# Reshaping a nanobody's interface with inosine/xanthosine triphosphatase

The target, inosine/xanthosine triphosphatase from the Parcubacteria group: MKIIIGSTSERKIDIARKILTEQLSLSTDLHIEGYKSNSGVPDTPYDKQTFDGSKNRAEDAKNNIPSADMWVGLESGLVERYGHIYEEAWCTIFTKDETFYGYSSGLKVPDFILGEMKKLNKEHCDVMAILEEKYGNLPNDTWGTYSGGMIAREVSLEEALRNTLIQIIAPDHSFYKQK

The starting nanobody: QVQLQESGGGLVQAGGSLTLSCAVSGLSFSRVVAGWFRQAPGKEREFVAAIIVVFGATYYTDSVKGRFTISRDNAKNTVFLQMNSLKPEDTAVYYCAAVGLRRNLDIRDESDYDYWGQGTQVTVSS

Structure prediction before any mutation:
Amino acid sequence: MKIIIGSTSERKIDIARKILTEQLSLSTDLHIEGYKSNSGVPDTPYDKQTFDGSKNRAEDAKNNIPSADMWVGLESGLVERYGHIYEEAWCTIFTKDETFYGYSSGLKVPDFILGEMKKLNKEHCDVMAILEEKYGNLPNDTWGTYSGGMIAREVSLEEALRNTLIQIIAPDHSFYKQK
Amino acid sequence: QVQLQESGGGLVQAGGSLTLSCAVSGLSFSRVVAGWFRQAPGKEREFVAAIIVVFGATYYTDSVKGRFTISRDNAKNTVFLQMNSLKPEDTAVYYCAAVGLRRNLDIRDESDYDYWGQGTQVTVSS
């Protein structure tokens, strides 16, 4: 079974391999490879842009490698809920004939990070890069940097992928399989 | 109720072709693993081919690779087995089988399939 990840990020590919192997534990080998996709969204997507980025990555991979069985797009981004900013992840899965979407819970962006964005007049991704350079010992990971290493960004990417896959592979007694 | 209705069996000369059909009802067809198994006289039932419907991924036993093609028609909730270049050793009762896609499924193991058709006889004469 051939699966294309709409990214060349080692982190996204490794997360996809872990979750897909865990959840599609069939008696067949999974062939999982990355594809450098065009997300069509900014480096720090916001709200619908995060969803669009996940969809565009999967669609670009499908259009360029149509011989695969599954195409996966993963995108992280920011969302405002009730006056607060969170980081979440979105997943899009194409099969030959169907499309599936899912997303993660969000981790609140620290007020300090939002303050630095305003102070420096820079986007989230740029501020995170500046802080990593300035402090030198930070995790190379957005959620790890927020939490002092208590939680990592793969948690949200895994959740987004798992929440999307469950719509396909939930057991027969689930409501995803009821007519 | 889940039902599998096979059709298309019969007598054919060696080198000939035959198409088996299996209509699936009572399941979410896109979430099905569908397979063909066969049992020759005096032998155990063996795996022939399977398809994971939502993905279109196909699998075959070695002896039929390049000769048999499993496919599906989502609009008709039907799985097909196109059998080409038939040999006398392909003579068997062919069974359609199905199961809902899940984790830890061995698609080649008949014991993992929950639903079975009645079987259709395929006879290949020399």

The site combined a target loop around S25–T28, a hydrophobic patch including M1, M70 and I168, and charged borders around K96–E98 and D172–K177. Numbering runs sequentially along each chain, without an antibody scheme. All complexes were modeled, and all binding outcomes were predicted from them rather than measured. Each round mutated the incumbent, the best nanobody so far.

## CDR3 and the neighboring binder loops

Round 1 made N104S in CDR3, replacing an asparagine that hydrogen-bonded to target S25. Predicted binding improved, and the variant became the incumbent. The serine only grazed S25, and binder D106 lost its hydrogen bond to target S27, but binder R103 gained a backbone bond to S25. A small shift of the loop may have favored this pairing.

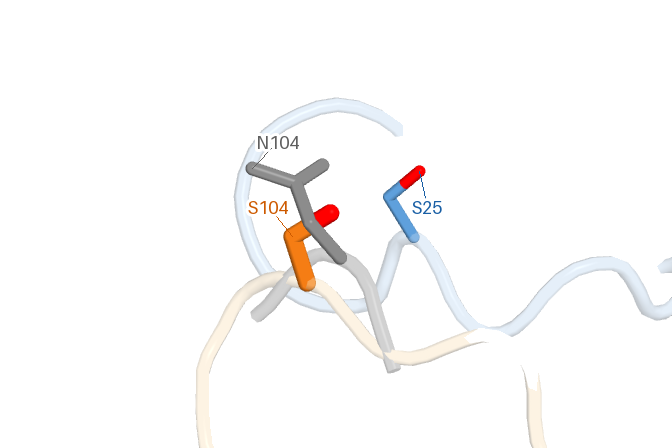
N104S beside target S25, with the old side chain gray, the new one orange and the target blue. These views use one predicted model apiece and draw its polar contacts as dashes; the discussion ignores those that don't recur across predictions.

Round 2 combined R31Y in CDR1 with V54H and F55N in CDR2. R31 had formed a salt bridge with target E98, while V54 and F55 lay against target T95 and I168, with F55 also reaching M1 and M70. Predicted binding was sharply reduced, and the incumbent stayed. No reliable complex emerged. Losing a charge pair while making hydrophobic contacts polar was a plausible cause, though no single mutation could be blamed.

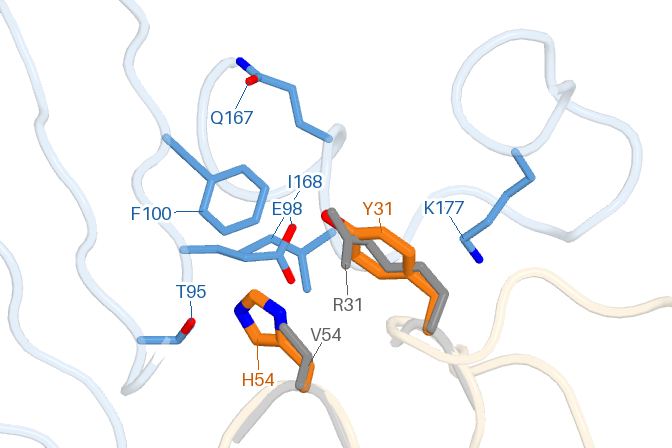
R31Y and V54H overlaid on the incumbent's pose, near target T95, E98, F100 and I168.

Round 3 tried E110Q, at a CDR3 position with no lasting target contact. Predicted binding was essentially unchanged, so the mutation was dropped. Glutamine found no partner either, suggesting that this charge mattered little.

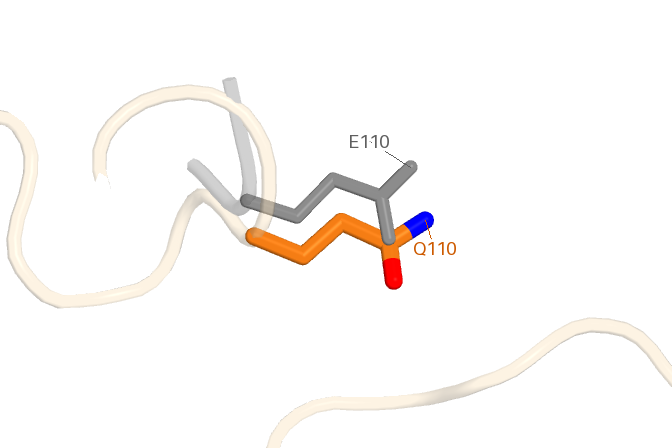
E110Q, with no target residue close enough to draw.

Round 4 introduced D106Y, where the aspartate rested against target S27. This reduced predicted binding and was discarded. Tyrosine still touched S27, but the backbone bond to target S25 moved from binder R103 to S104, and binder L101 lost contact with target L26. The bulky ring may have displaced the loop.

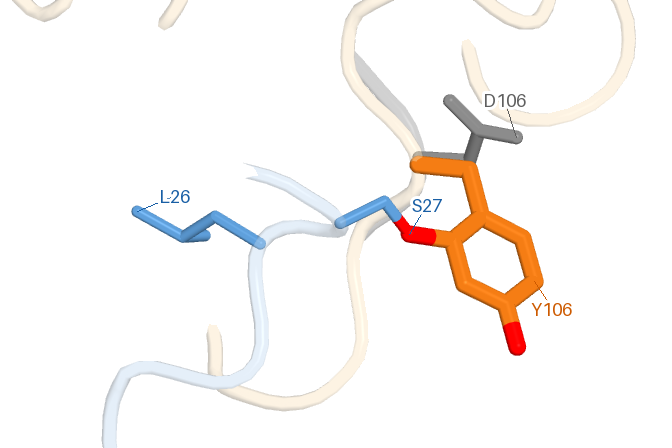
D106Y beside target L26 and S27.

Round 5 made S30T in CDR1, where serine only brushed target E98. With predicted binding about the same, the incumbent remained. Threonine was equally peripheral, and a new hydrogen bond from binder Y59 to the backbone of target M1 brought no evident benefit.

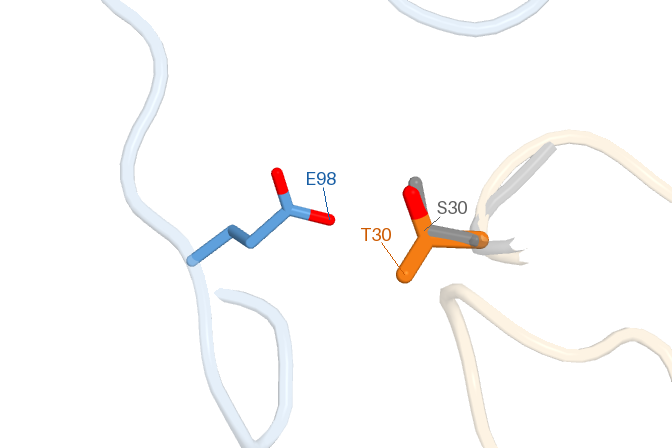
S30T near target E98.

Round 6 joined R31K, R103K and L105P. Besides its salt bridge, R31 had touched target F100, I168 and K177, while R103 and L105 both bonded to the backbone of target S25. The predicted reduction in binding was large, and none of the mutations was kept. The variant could not be placed confidently. Proline lacks a backbone NH and might have disrupted the pairing, but its effect was inseparable from that of the lysines.

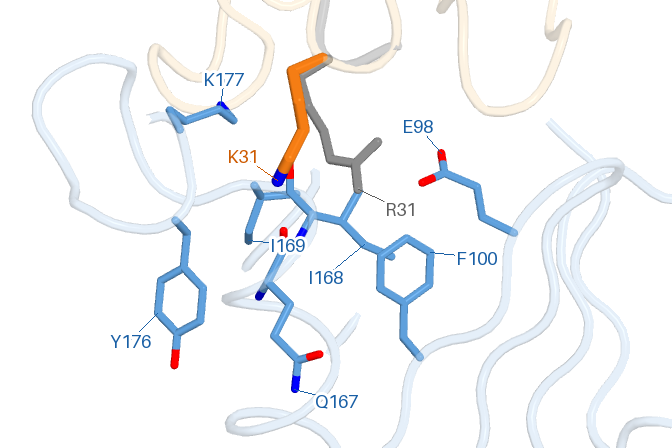
R31K overlaid on the incumbent's pose, near target E98, F100, I168 and K177.

## Around the target's S25–T28 loop

Round 7 tested R108F, replacing a CDR3 arginine that had no stable partner on the target. Predicted binding improved, and F108 was carried forward. Its ring settled against target S27 and T28, probably adding useful buried surface, since even polar residues offer carbon atoms for packing. Elsewhere, binder L27 and Y59 gained hydrogen bonds to target K179 and M1, respectively.

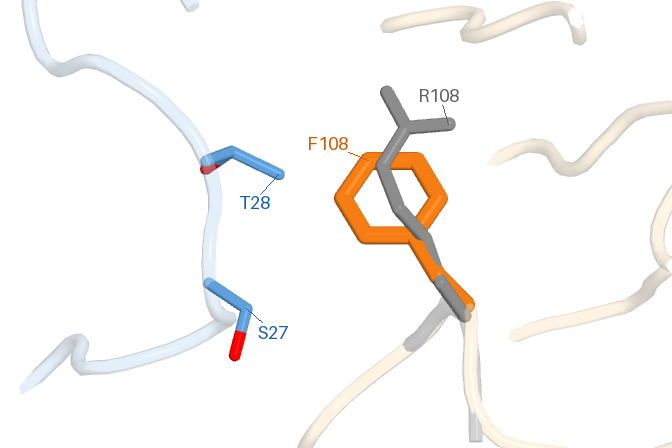
R108F beside target S27 and T28.

Round 8 made L101T, where leucine touched target L26 and its backbone bonded to target K177. Predicted binding was greatly reduced, so leucine stayed. No dependable pose was available to explain this, but a shorter, polar side chain probably suited these hydrophobic surroundings poorly.

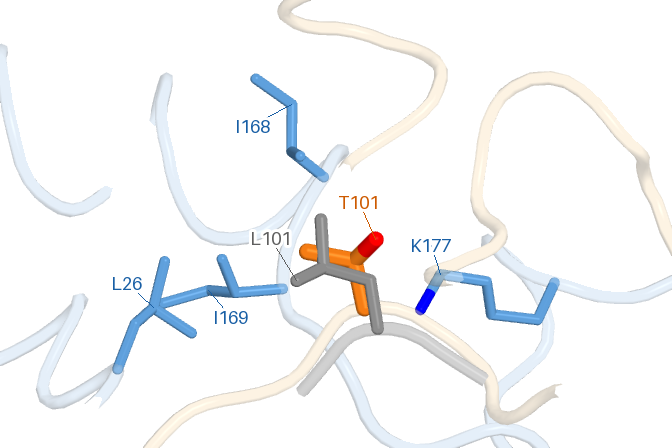
L101T among target L26, I168, I169 and K177.

Round 9 combined S28L, R102K and D106N. S28 had skimmed target K179, R102 had lightly touched target L26, I169 and P171, and D106 had rested on target S27. Together they improved predicted binding and entered the incumbent. Binder L28 now lay against target K177, while the other two positions kept their contacts. Leucine may have exploited that lysine's long hydrocarbon stem, although no variant isolated it.

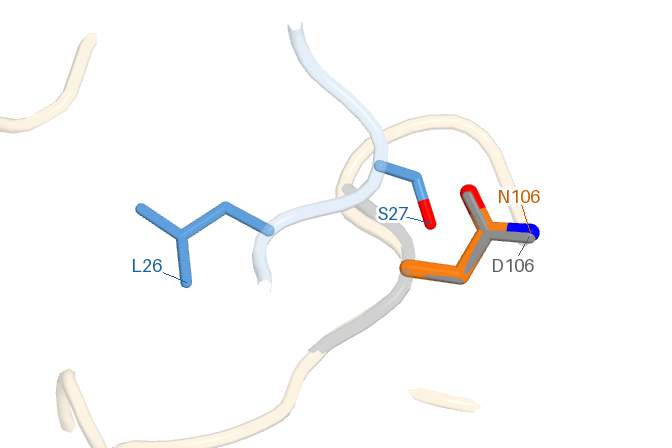
D106N beside target L26 and S27.

Round 10 tried L101I, with leucine now contacting target L26 and I169. Predicted binding was effectively unchanged, and the incumbent stood. Isoleucine touched target I168 instead and preserved the backbone bond to target K177. Compared with the similarly branched threonine, it suggested that hydrophobic bulk mattered more here than exact shape.

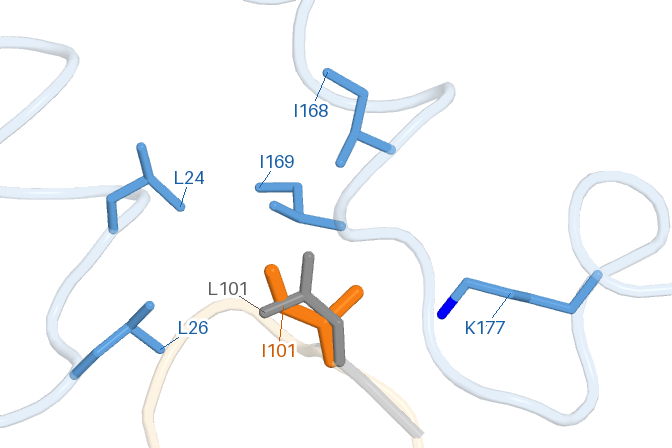
L101I among target L24, L26, I168, I169 and K177.

## The charged borders and the CDR3 backbone

Round 11 placed A57E in CDR2, where alanine sat against target D69. Predicted binding was strongly reduced, and alanine was retained. Glutamate remained next to D69, so repulsion between the two negative charges was the likely cause.

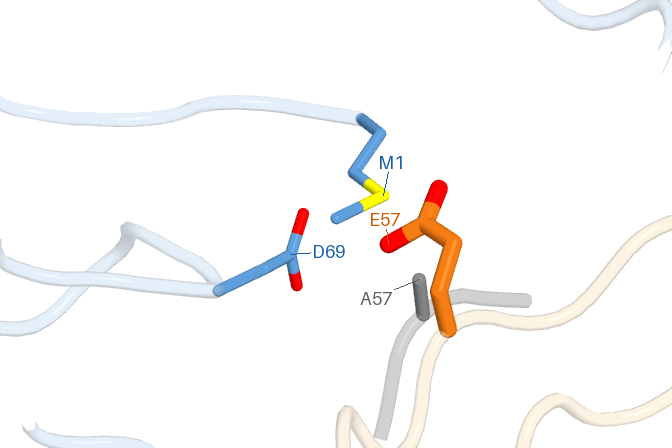
A57E near target M1 and D69.

Round 12 brought together G56D, G100Y, L101I and the reversion S104N. G56, G100 and S104 had made only glancing contact with target D69, D172 and S25, respectively, while L101 touched target L26 and I169. The set improved predicted binding and was adopted.

Binder D56 formed a salt bridge with target K96, Y100 lay against target D172 and K177, and I101 reached target L26, I168 and I169. N104 bonded to target S25 through both backbone and side chain. Binder K102 also paired with target D172, and binder I107 with the backbone of target L26. Any of these could have contributed. The return of asparagine, replaced in round 1, suggested that its value might depend on its neighbors.

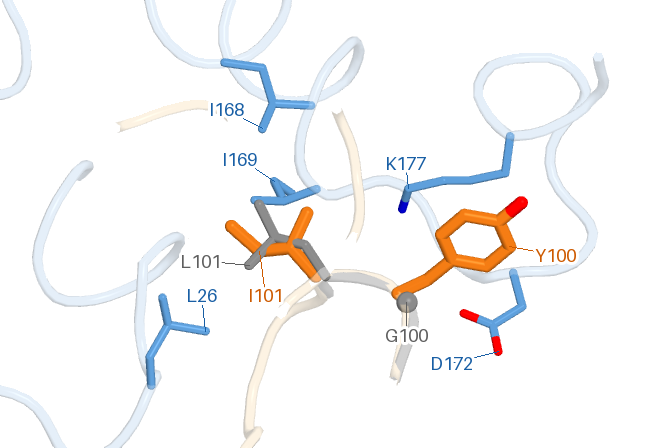
L101I and G100Y among target L26, I168, I169, D172 and K177.

Round 13 applied Y100H, I101L and N104H to residues that engaged target D172, I168 and S25, respectively. Predicted binding was reduced, leaving the incumbent in place. H100 gained a hydrogen bond to D172, but L101 no longer reached I168, and H104 touched S25 without bonding to it. The salt bridge from binder K102 and the backbone bond from binder I107 also disappeared. These losses apparently outweighed the new contacts.

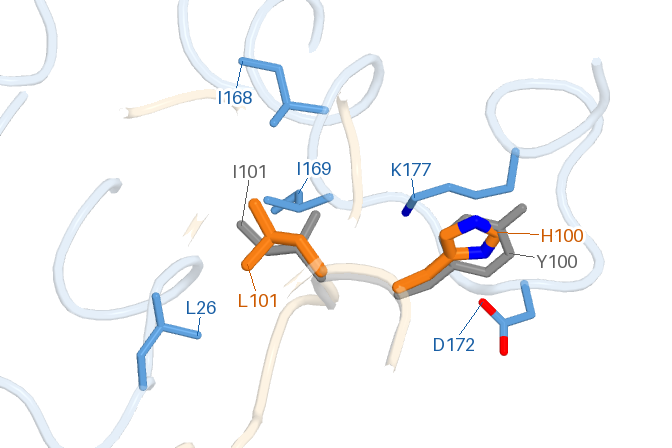
I101L and Y100H among target L26, I168, I169, D172 and K177.

Round 14 made R103G, removing a side chain that leaned on target Q23 and I169. This reduced predicted binding, and arginine was kept. Glycine formed a backbone bond with target S25, but binder N104 lost its own backbone bonds there. Lost packing and a more flexible loop could both have contributed.

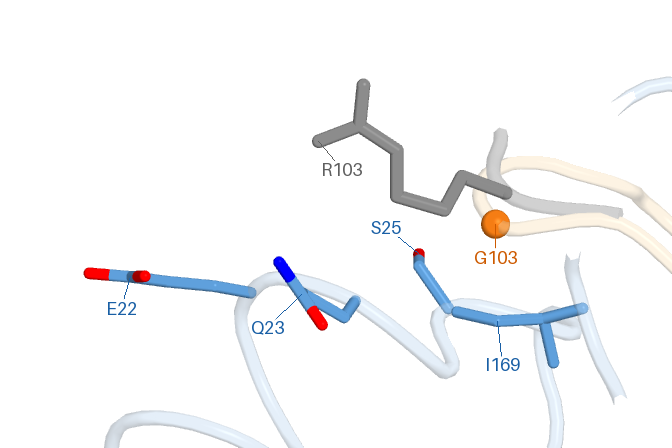
R103G near target E22, Q23, S25 and I169.

Round 15 combined D56E, Y100Q, L105S and N106G. On the target, D56 had paired with K96, Y100 had covered D172 and K177, L105 had engaged S25 and L26, and N106 had touched S27. A large reduction in predicted binding followed, and the set was rejected. E56 preserved the salt bridge, but Q100 kept only the K177 contact, and S105 and G106 scarcely reached the target loop. Thinner CDR3 packing seemed the likeliest explanation.

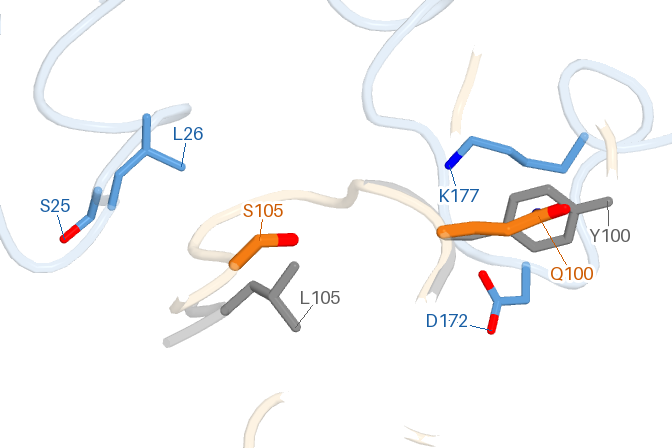
L105S and Y100Q near target S25, L26, D172 and K177.

## The whole interface

The best design came from round 12: QVQLQESGGGLVQAGGSLTLSCAVSGLLFSRVVAGWFRQAPGKEREFVAAIIVVFDATYYTDSVKGRFTISRDNAKNTVFLQMNSLKPEDTAVYYCAAVYIKRNLNIFDESDYDYWGQGTQVTVSS

It carried S28L, G56D, G100Y, L101I, R102K, D106N and R108F. Its interface was modeled confidently, and predicted binding was greatly improved over the start.

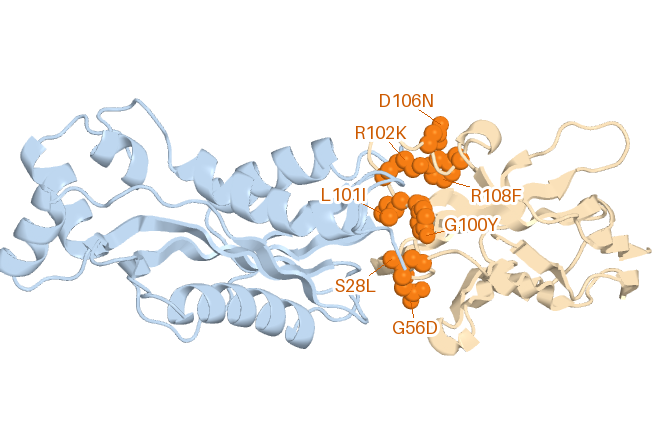
The final complex, with the target pale blue, the binder pale orange and side chains differing from the start as orange spheres.

The predictions favored a CDR3 whose backbone paired with target S25 and L26, supported by leucine or isoleucine at binder position 101, arginine's long side chain at 103 and phenylalanine at 108. Evidence from combined mutations also supported hydrophobic binder residues L28, F55 and L105, aromatic Y100, and complementary charges, with binder R31 facing target E98 and binder D56 facing target K96. Serine and asparagine each served at binder position 104.

The predictions disfavored an acid at binder position 57, a small polar residue at 101, glycine at 103 and a bulky ring at 106, along with combinations that stripped hydrophobic contact from 55 or 105.